# Substitutions in a minibinder against a Bartonella Imm8 protein

The target is an Imm8 family immunity protein from an unclassified Bartonella, and the sequence used may be a single domain of it. Its site consists of a β-strand available for backbone pairing, flanked by helices and loops that carry both hydrophobic and polar side chains.

Target sequence: MPKKYTKLISKQLEIKGFHCSDIDNIEKWKPLDNCVFYSLDMYIGYRGEDGSDIYSVMIATREGIAQLKHNNLNRPYKIILIEKYSWQKVKDIIQNILSNAKQIISQIDAQLYLCQYFSWEYEGMINR

Starting minibinder, 64 residues: QTKFNIIVYEGGKQYAFTIFYDPKTKEAELIKVILIDGDKNDDPDDEELQKLFEEVVEIILKAN

Computed backbone of the complex, before any changes:
């Protein structure tokens, strides 16, 4: 009984929503050309549970990444680089990252996995 | 020194690069690469990895 149900105890990561401060209605936004560069906020929680944490990642194309300035030396840049921009591609890439998470049992497991690819809202905070 | 974690989608595969970049010397150092493969388990050979790393470094250099 116990070993089979270890995977049933493991939680599945789920995106609860997307937000972009600079672009209203990011899911319907269509750029004028392939020069794309923006920060995407993701509300990530567990399937079947309320609540989420905010993670972010920069979305860029080769043409758009030139807008990045090397000014933030305290934190790593987290970037998803896409050859040809579409919202569906952004979603597909992020969902693939979440689906490759294995054995997420605790919040710490989730944080450690997600922080490999995204910036966590409270990353670097010391009790505030 | 600036740290980059860059996810690249190429040839149906997702790669996660960890790179240290020194903007003063314009030098990049590959620290780590992970293949995030939902559908395939193939690791890139050394030649494929080197080519992809060089493309990523070129992109970082364009980020003034």

All structures and outcomes here are computed, so each verdict reflects a predicted interface and not a laboratory measurement. Each round makes one substitution in the template, meaning the best binder design so far.

1. Asn5→Pro changes the binder's first strand, where Asn5 makes backbone hydrogen bonds with target Tyr77 and Ile79 and rests against Lys78. The substitution is predicted to be severely damaging and is dropped. No reliable bound arrangement emerges. Proline has no amide hydrogen to donate and restricts the backbone, so it probably breaks the pairing between the binder and target strands.

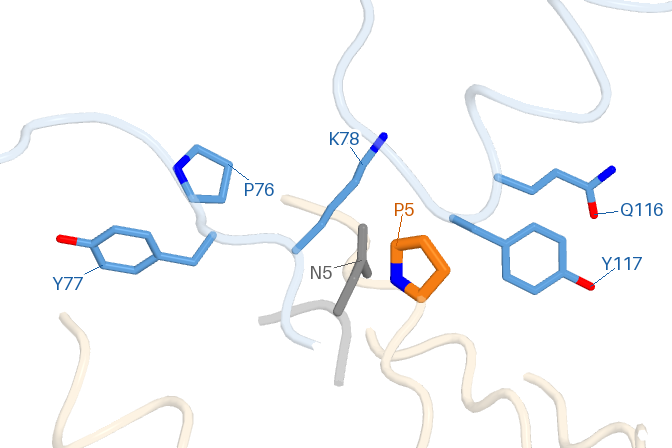
Asn5→Pro near target Tyr77 and Lys78, with the old side chain in gray, the new one in orange and target residues in blue. The close-ups each come from a single predicted structure, whose polar contacts are dashed; the text follows the consensus of the predictions, so the two can differ.

2. Ala63→Tyr enlarges a residue at the end of the binder's helix that touches target Leu68 and hydrogen-bonds through its backbone to His70. The variant ranks worse, and alanine stays. Tyrosine reaches target Leu68 and Leu73, but the hydrogen bond disappears, binder Phe4 leaves target Leu68, and binder Tyr21 leaves target His70. The ring may make room for itself at its neighbors' expense.

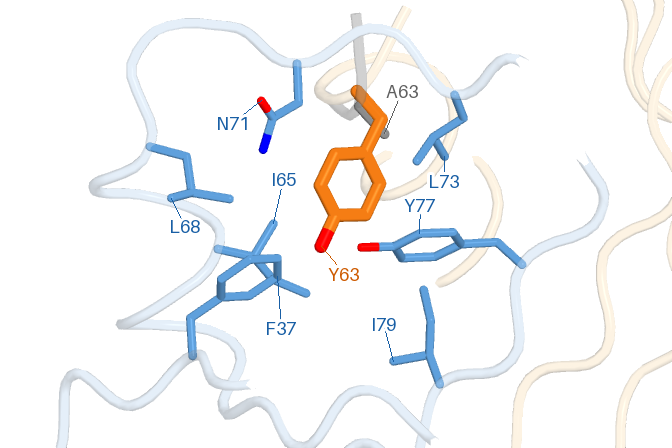
Ala63→Tyr near target Leu68 and Leu73, with the old binder laid onto the new pose.

3. Lys3→Glu reverses the charge of a first-strand residue that lies against target Pro76 and pairs its backbone with Tyr77. This design is predicted to bind better and becomes the template. Glutamate keeps the same contacts, so they do not explain the gain. One possibility is that a negative charge suits a stretch of the target that includes Arg75 and Lys78.

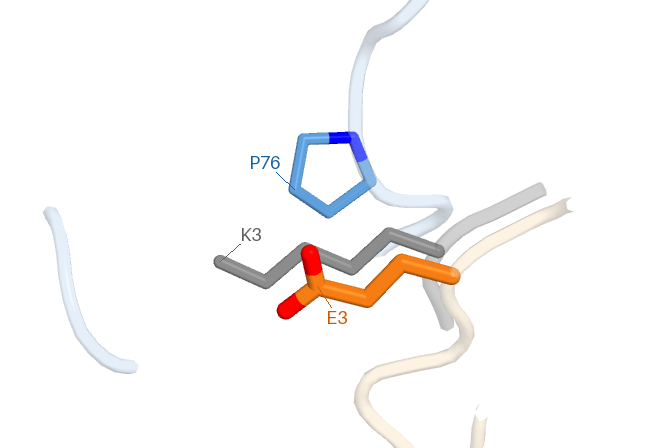
Lys3→Glu beside target Pro76.

4. Phe4→Tyr adds a hydroxyl to a first-strand ring that sits against target Tyr77 and Ile79. The change is expected to reduce affinity, and the template keeps phenylalanine. Tyrosine retains the Tyr77 contact but not Ile79. Binder Glu3 loses its backbone bond to target Tyr77, and binder Ala63 parts from target Leu68. Further along, binder Tyr9 gains a backbone bond to target Leu81 and contact with Ile93, suggesting that the strand shifts to accommodate the hydroxyl.

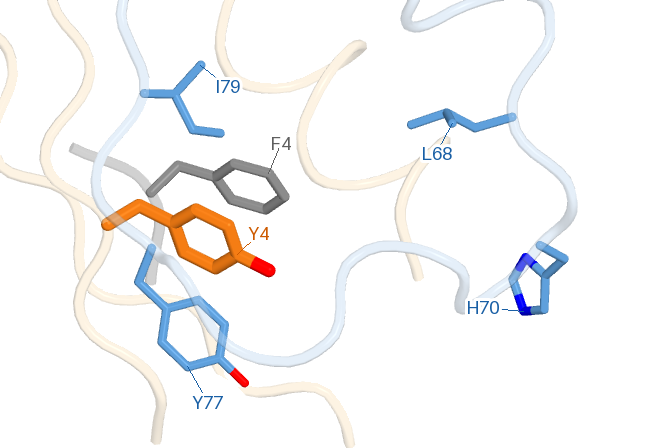
Phe4→Tyr among target Leu68, His70, Tyr77 and Ile79.

5. Ile7→Phe alters a first-strand residue whose backbone pairs with target Ile79 and Leu81 while its side chain nestles among Ile80, Ile97 and Tyr117. The variant is predicted to bind far worse and is discarded. It cannot be placed on the target with confidence. A rigid aromatic ring is probably too large, or the wrong shape, for this hydrophobic space.

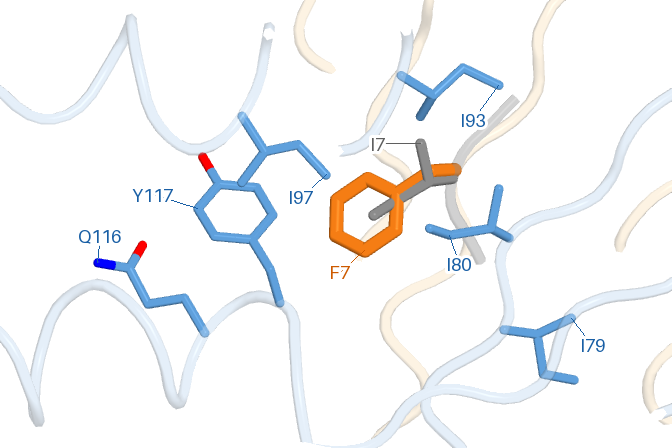
Ile7→Phe with target Ile80, Ile97 and Tyr117.

6. Ala16→Ile adds bulk in the binder's second strand, where the alanine methyl meets target Tyr117. This design ranks far worse, so Ala16 remains. The prediction offers no dependable complex to inspect. The binder's sheet may lie so close to Tyr117 that a branched side chain pushes the surfaces apart.

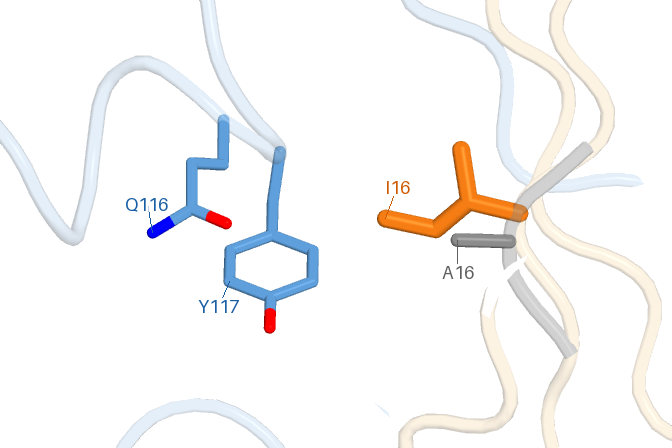
Ala16→Ile next to target Gln116 and Tyr117.

7. Glu3→Asp shortens the binder residue that touches target Pro76 and shares a backbone bond with Tyr77. A large reduction in affinity is expected, and glutamate is retained. The variant's position on the target is uncertain. Since both side chains are acidic, charge alone cannot be what this position needs. Aspartate is a poorer strand former than either glutamate or lysine, which may unsettle the backbone pairing.

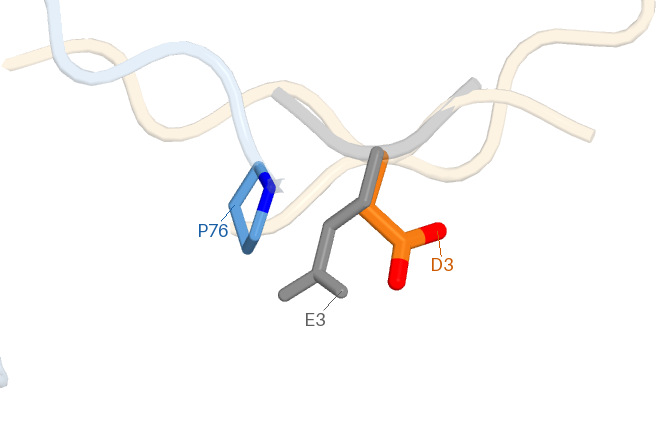
Glu3→Asp beside target Pro76, with the variant laid onto the earlier design's pose.

8. Glu55→Asp falls in the binder's helix, where Glu55 forms a salt bridge with target Arg62. It is predicted to be highly damaging and is not kept. No convincing binding mode is found, which leaves the cause open. Aspartate preserves the charge, but its shorter reach and weaker preference for helices could both matter.

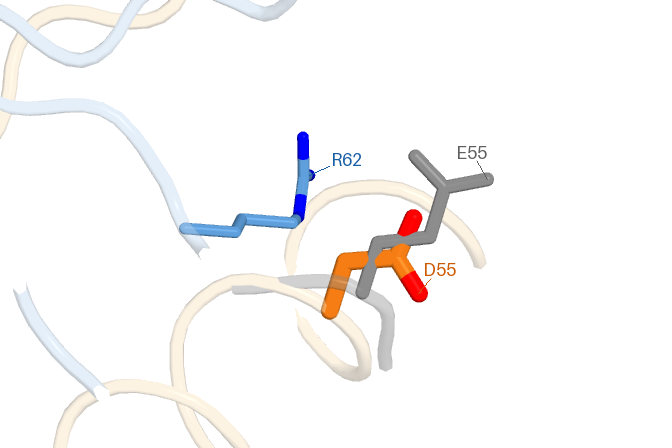
Glu55→Asp opposite target Arg62.

9. Glu55→Trp replaces the same salt-bridge partner of target Arg62 with a large, neutral ring. The substitution is predicted to be tolerated, with no clear gain, so the template stands. Tryptophan lies against target Arg62 and Leu81, and this packing may compensate for the lost charge pair. The salt bridge therefore looks dispensable, and its loss alone is unlikely to explain the aspartate result.

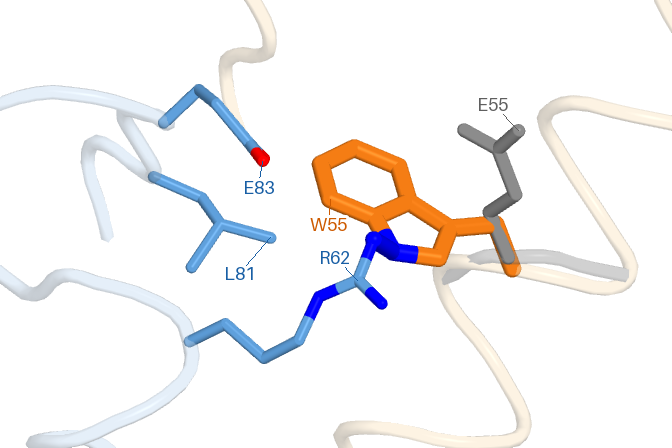
Glu55→Trp with target Arg62, Leu81 and Glu83.

10. Asn5→Thr returns to the first strand. In the current template, Asn5 pairs its backbone with target Tyr77 and Ile79, and both touches and hydrogen-bonds to Lys78. The variant ranks better and is carried forward. Threonine preserves the pairing and the packing but gives up the hydrogen bond to Lys78. Its β-branched side chain favors an extended backbone, so it plausibly steadies the strand that proline would disrupt.

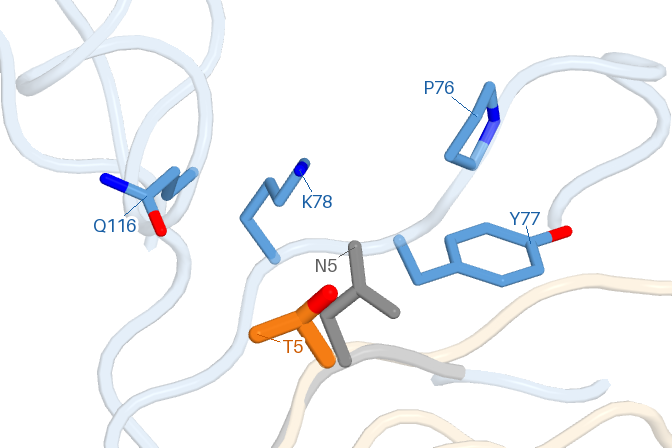
Asn5→Thr near target Tyr77 and Lys78.

11. Thr2→Ile makes the start of the binder's first strand more hydrophobic, at a position touching target Tyr77. It is expected to enhance affinity, and Ile2 joins the template. Isoleucine contacts target His70 as well as Tyr77. Binder Asn64 also gains hydrogen bonds to the backbone of target Ala66 and Leu68. The likely benefit is that a larger nonpolar group covers more of the target while remaining β-branched, though the new bonds may contribute.

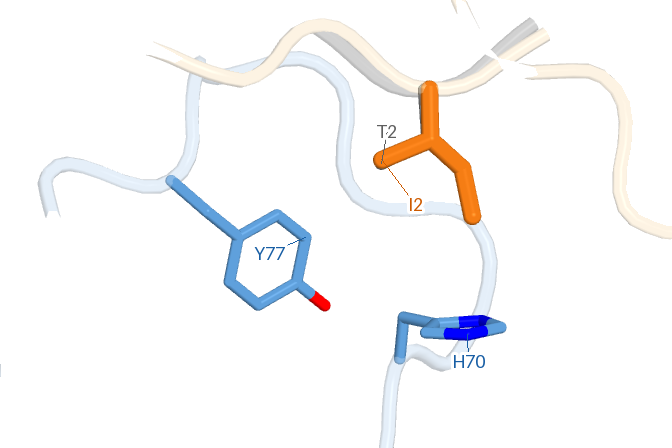
Thr2→Ile beside target His70 and Tyr77.

12. Ile34→Leu moves the branch point of a side chain in the binder's third strand that only grazes target Gln116 and Tyr117. The ranking is about the same, and isoleucine stays. Leucine settles against Tyr117, and the backbone of binder Asp37 gains a hydrogen bond to target Asn100. These additions seem too peripheral to make a difference.

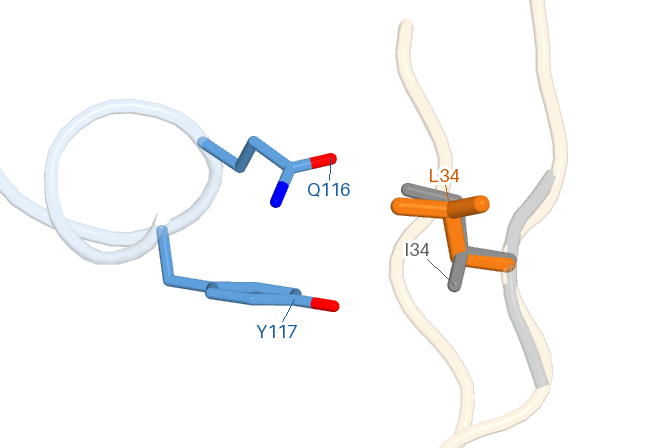
Ile34→Leu near target Gln116 and Tyr117.

13. Ile7→Phe is tried on the template that now includes Ile2 and Thr5. Here Ile7 contacts target Ile80 and Tyr117 and pairs its backbone with Ile79 and Leu81. The design is again predicted to bind far worse and is set aside. As in round 5, it has no trustworthy placement, which points to a local problem of fit that the other strand changes do not relieve.

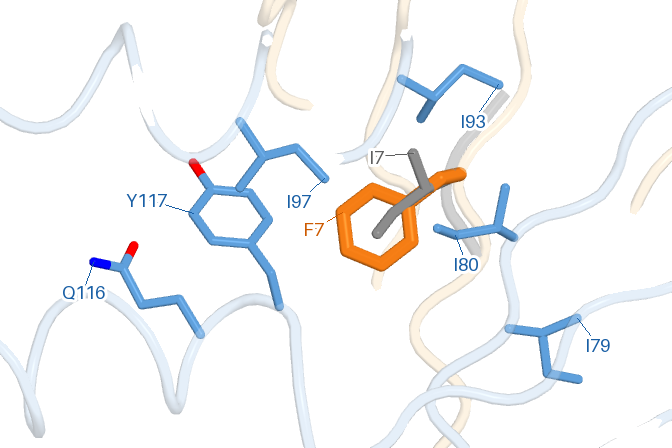
Ile7→Phe among target Ile79, Ile80, Ile97 and Tyr117.

14. Ile59→Leu reshapes a residue of the binder's helix that meets target Arg62, Ile65 and Leu81. Predicted binding is essentially unchanged, and Ile59 is kept. Leucine touches the same partners. Elsewhere, binder Phe4 and Tyr21 gain contact with target His70, and binder Glu55 forms a salt bridge with target Arg62, while binder Lys62 is no longer close to that like charge. In exchange, binder Val8 loses target Leu81 and binder Asn64 loses its bond to target Ala66. The gains and losses appear to cancel.

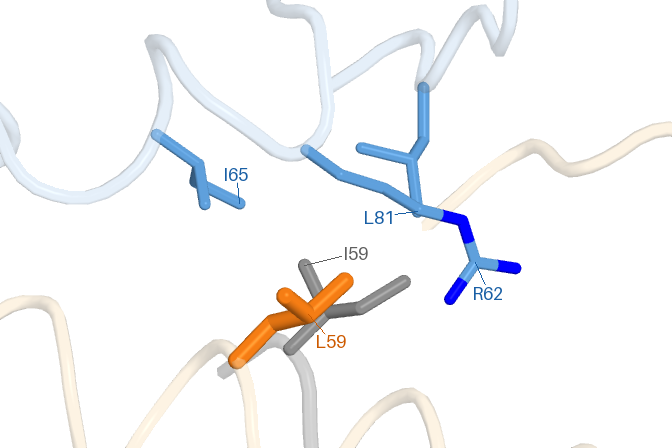
Ile59→Leu with target Arg62, Ile65 and Leu81.

15. Phe4→Tyr is repeated on the current template, where the binder's phenylalanine touches target Leu68, Tyr77 and Ile79. This time the variant is predicted to bind better, and it becomes the template. Tyrosine holds on to Tyr77 and Ile79, leaves Leu68 and hydrogen-bonds to target His70. Binder Lys62 gains contact with target Ile65, while binder Ile6, Ala63 and Asn64 lose interactions with target Ile79, Leu68 and Ala66, respectively. The background differs from round 4 only by Ile2 and Thr5. One or both may position the ring so that its hydroxyl finds a partner, but no round separates their roles.

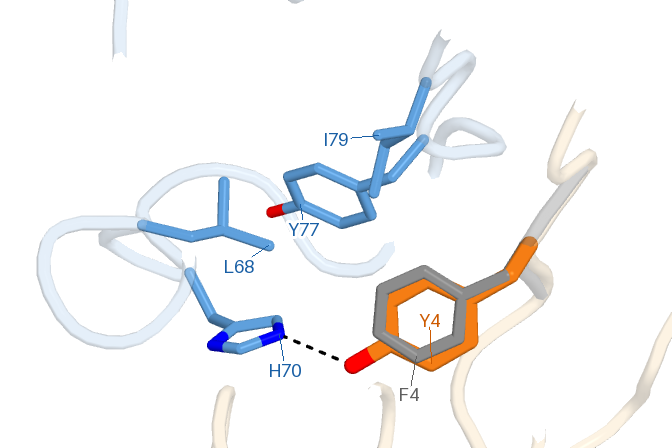
Phe4→Tyr with target Leu68, His70, Tyr77 and Ile79.

16. Ile34→Leu is made with Tyr4 in place and binder Ile34 now resting on target Tyr117. The exchange is predicted to be tolerated without benefit, so it is not adopted. Leucine makes the same contact, suggesting that this spot is indifferent to where the side chain branches.

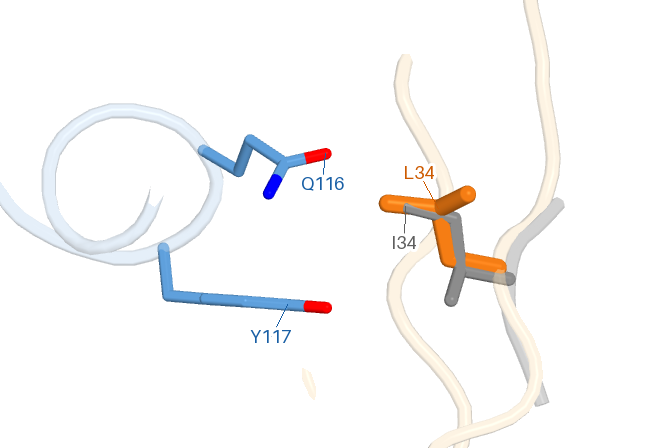
Ile34→Leu alongside target Gln116 and Tyr117.

17. Lys32→Glu reverses a charge in the binder's third strand, where lysine just brushes target Gln116. The variant ranks about level with the template, which is left as it is. Glutamate finds no lasting partner, and binder Ile34 loses contact with target Tyr117. Position 32 is probably too far toward the rim for its charge to count.

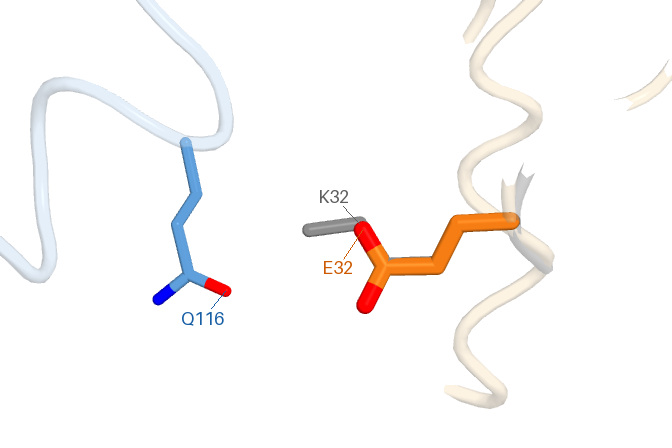
Lys32→Glu near target Gln116.

18. Gln14→Ile removes an amide from the binder's second strand. Gln14 lies against target Ile93 and Asn96, hydrogen-bonding to Asn96 and to the backbone of Ile93. Little change in affinity is expected, and glutamine stays. Isoleucine keeps the packing without the hydrogen bonds, and binder Ile6 regains contact with target Ile79. Those bonds may offer little over bonds to water, or nonpolar contact may make up for them.

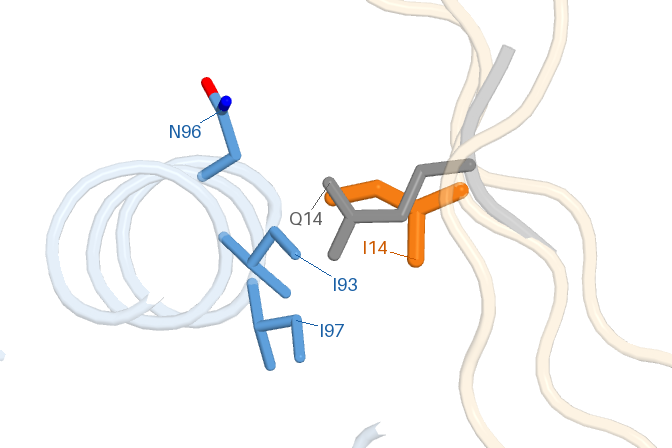
Gln14→Ile with target Ile93, Asn96 and Ile97.

19. Asn41→Asp puts a negative charge in a binder loop, at a residue with no persistent target contact. The substitution is predicted to be neutral and is not carried forward. Aspartate does not engage the target either, which is the likely reason for the lack of effect.

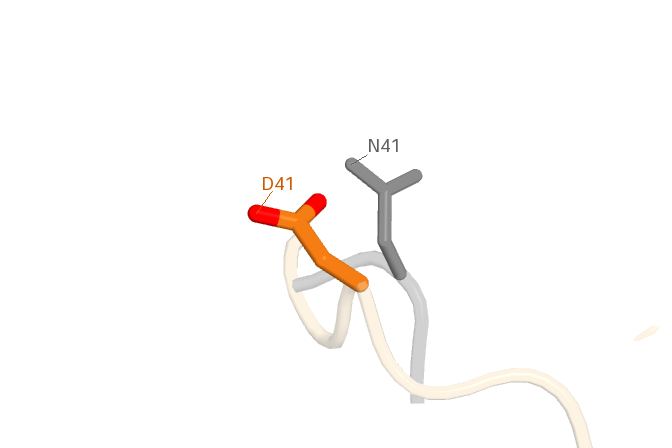
Asn41→Asp, with no target residue close enough to be drawn.

The best design overall comes from round 15 and combines Thr2→Ile, Lys3→Glu, Phe4→Tyr and Asn5→Thr, all in the binder's first strand. It ranks far better than the starting design, and its interface is predicted with confidence.

Final sequence: QIEYTIIVYEGGKQYAFTIFYDPKTKEAELIKVILIDGDKNDDPDDEELQKLFEEVVEIILKAN

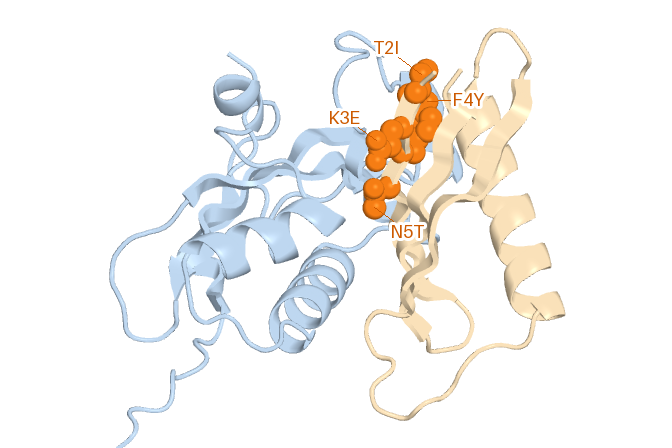
The whole final complex, with the target in pale blue, the binder in pale orange and the side chains that differ from the start as orange spheres.

Against this target, the predictions favor a binder strand whose backbone, at positions 3, 5 and 7, pairs with target Tyr77, Ile79 and Leu81. Its side chains should suit a strand as well as their surroundings: hydrophobic isoleucine at position 2 against target His70, Leu73 and Tyr77, glutamate at 3, β-branched threonine at 5, and isoleucine at 7 against target Ile80 and Tyr117. Position 4 presents an aromatic ring to target Tyr77 and Ile79. Tyrosine is preferred there only in the background containing Ile2 and Thr5, where it hydrogen-bonds to target His70.

Around that strand, the predictions favor small alanines at binder positions 16 and 63, and accept either isoleucine or leucine at 34 and 59. Binder positions 14, 32 and 41 tolerate the changes tried, and position 55 takes glutamate or tryptophan. The changes to avoid are proline at 5, aspartate at 3 or 55, and the added bulk of phenylalanine at 7, isoleucine at 16 or tyrosine at 63.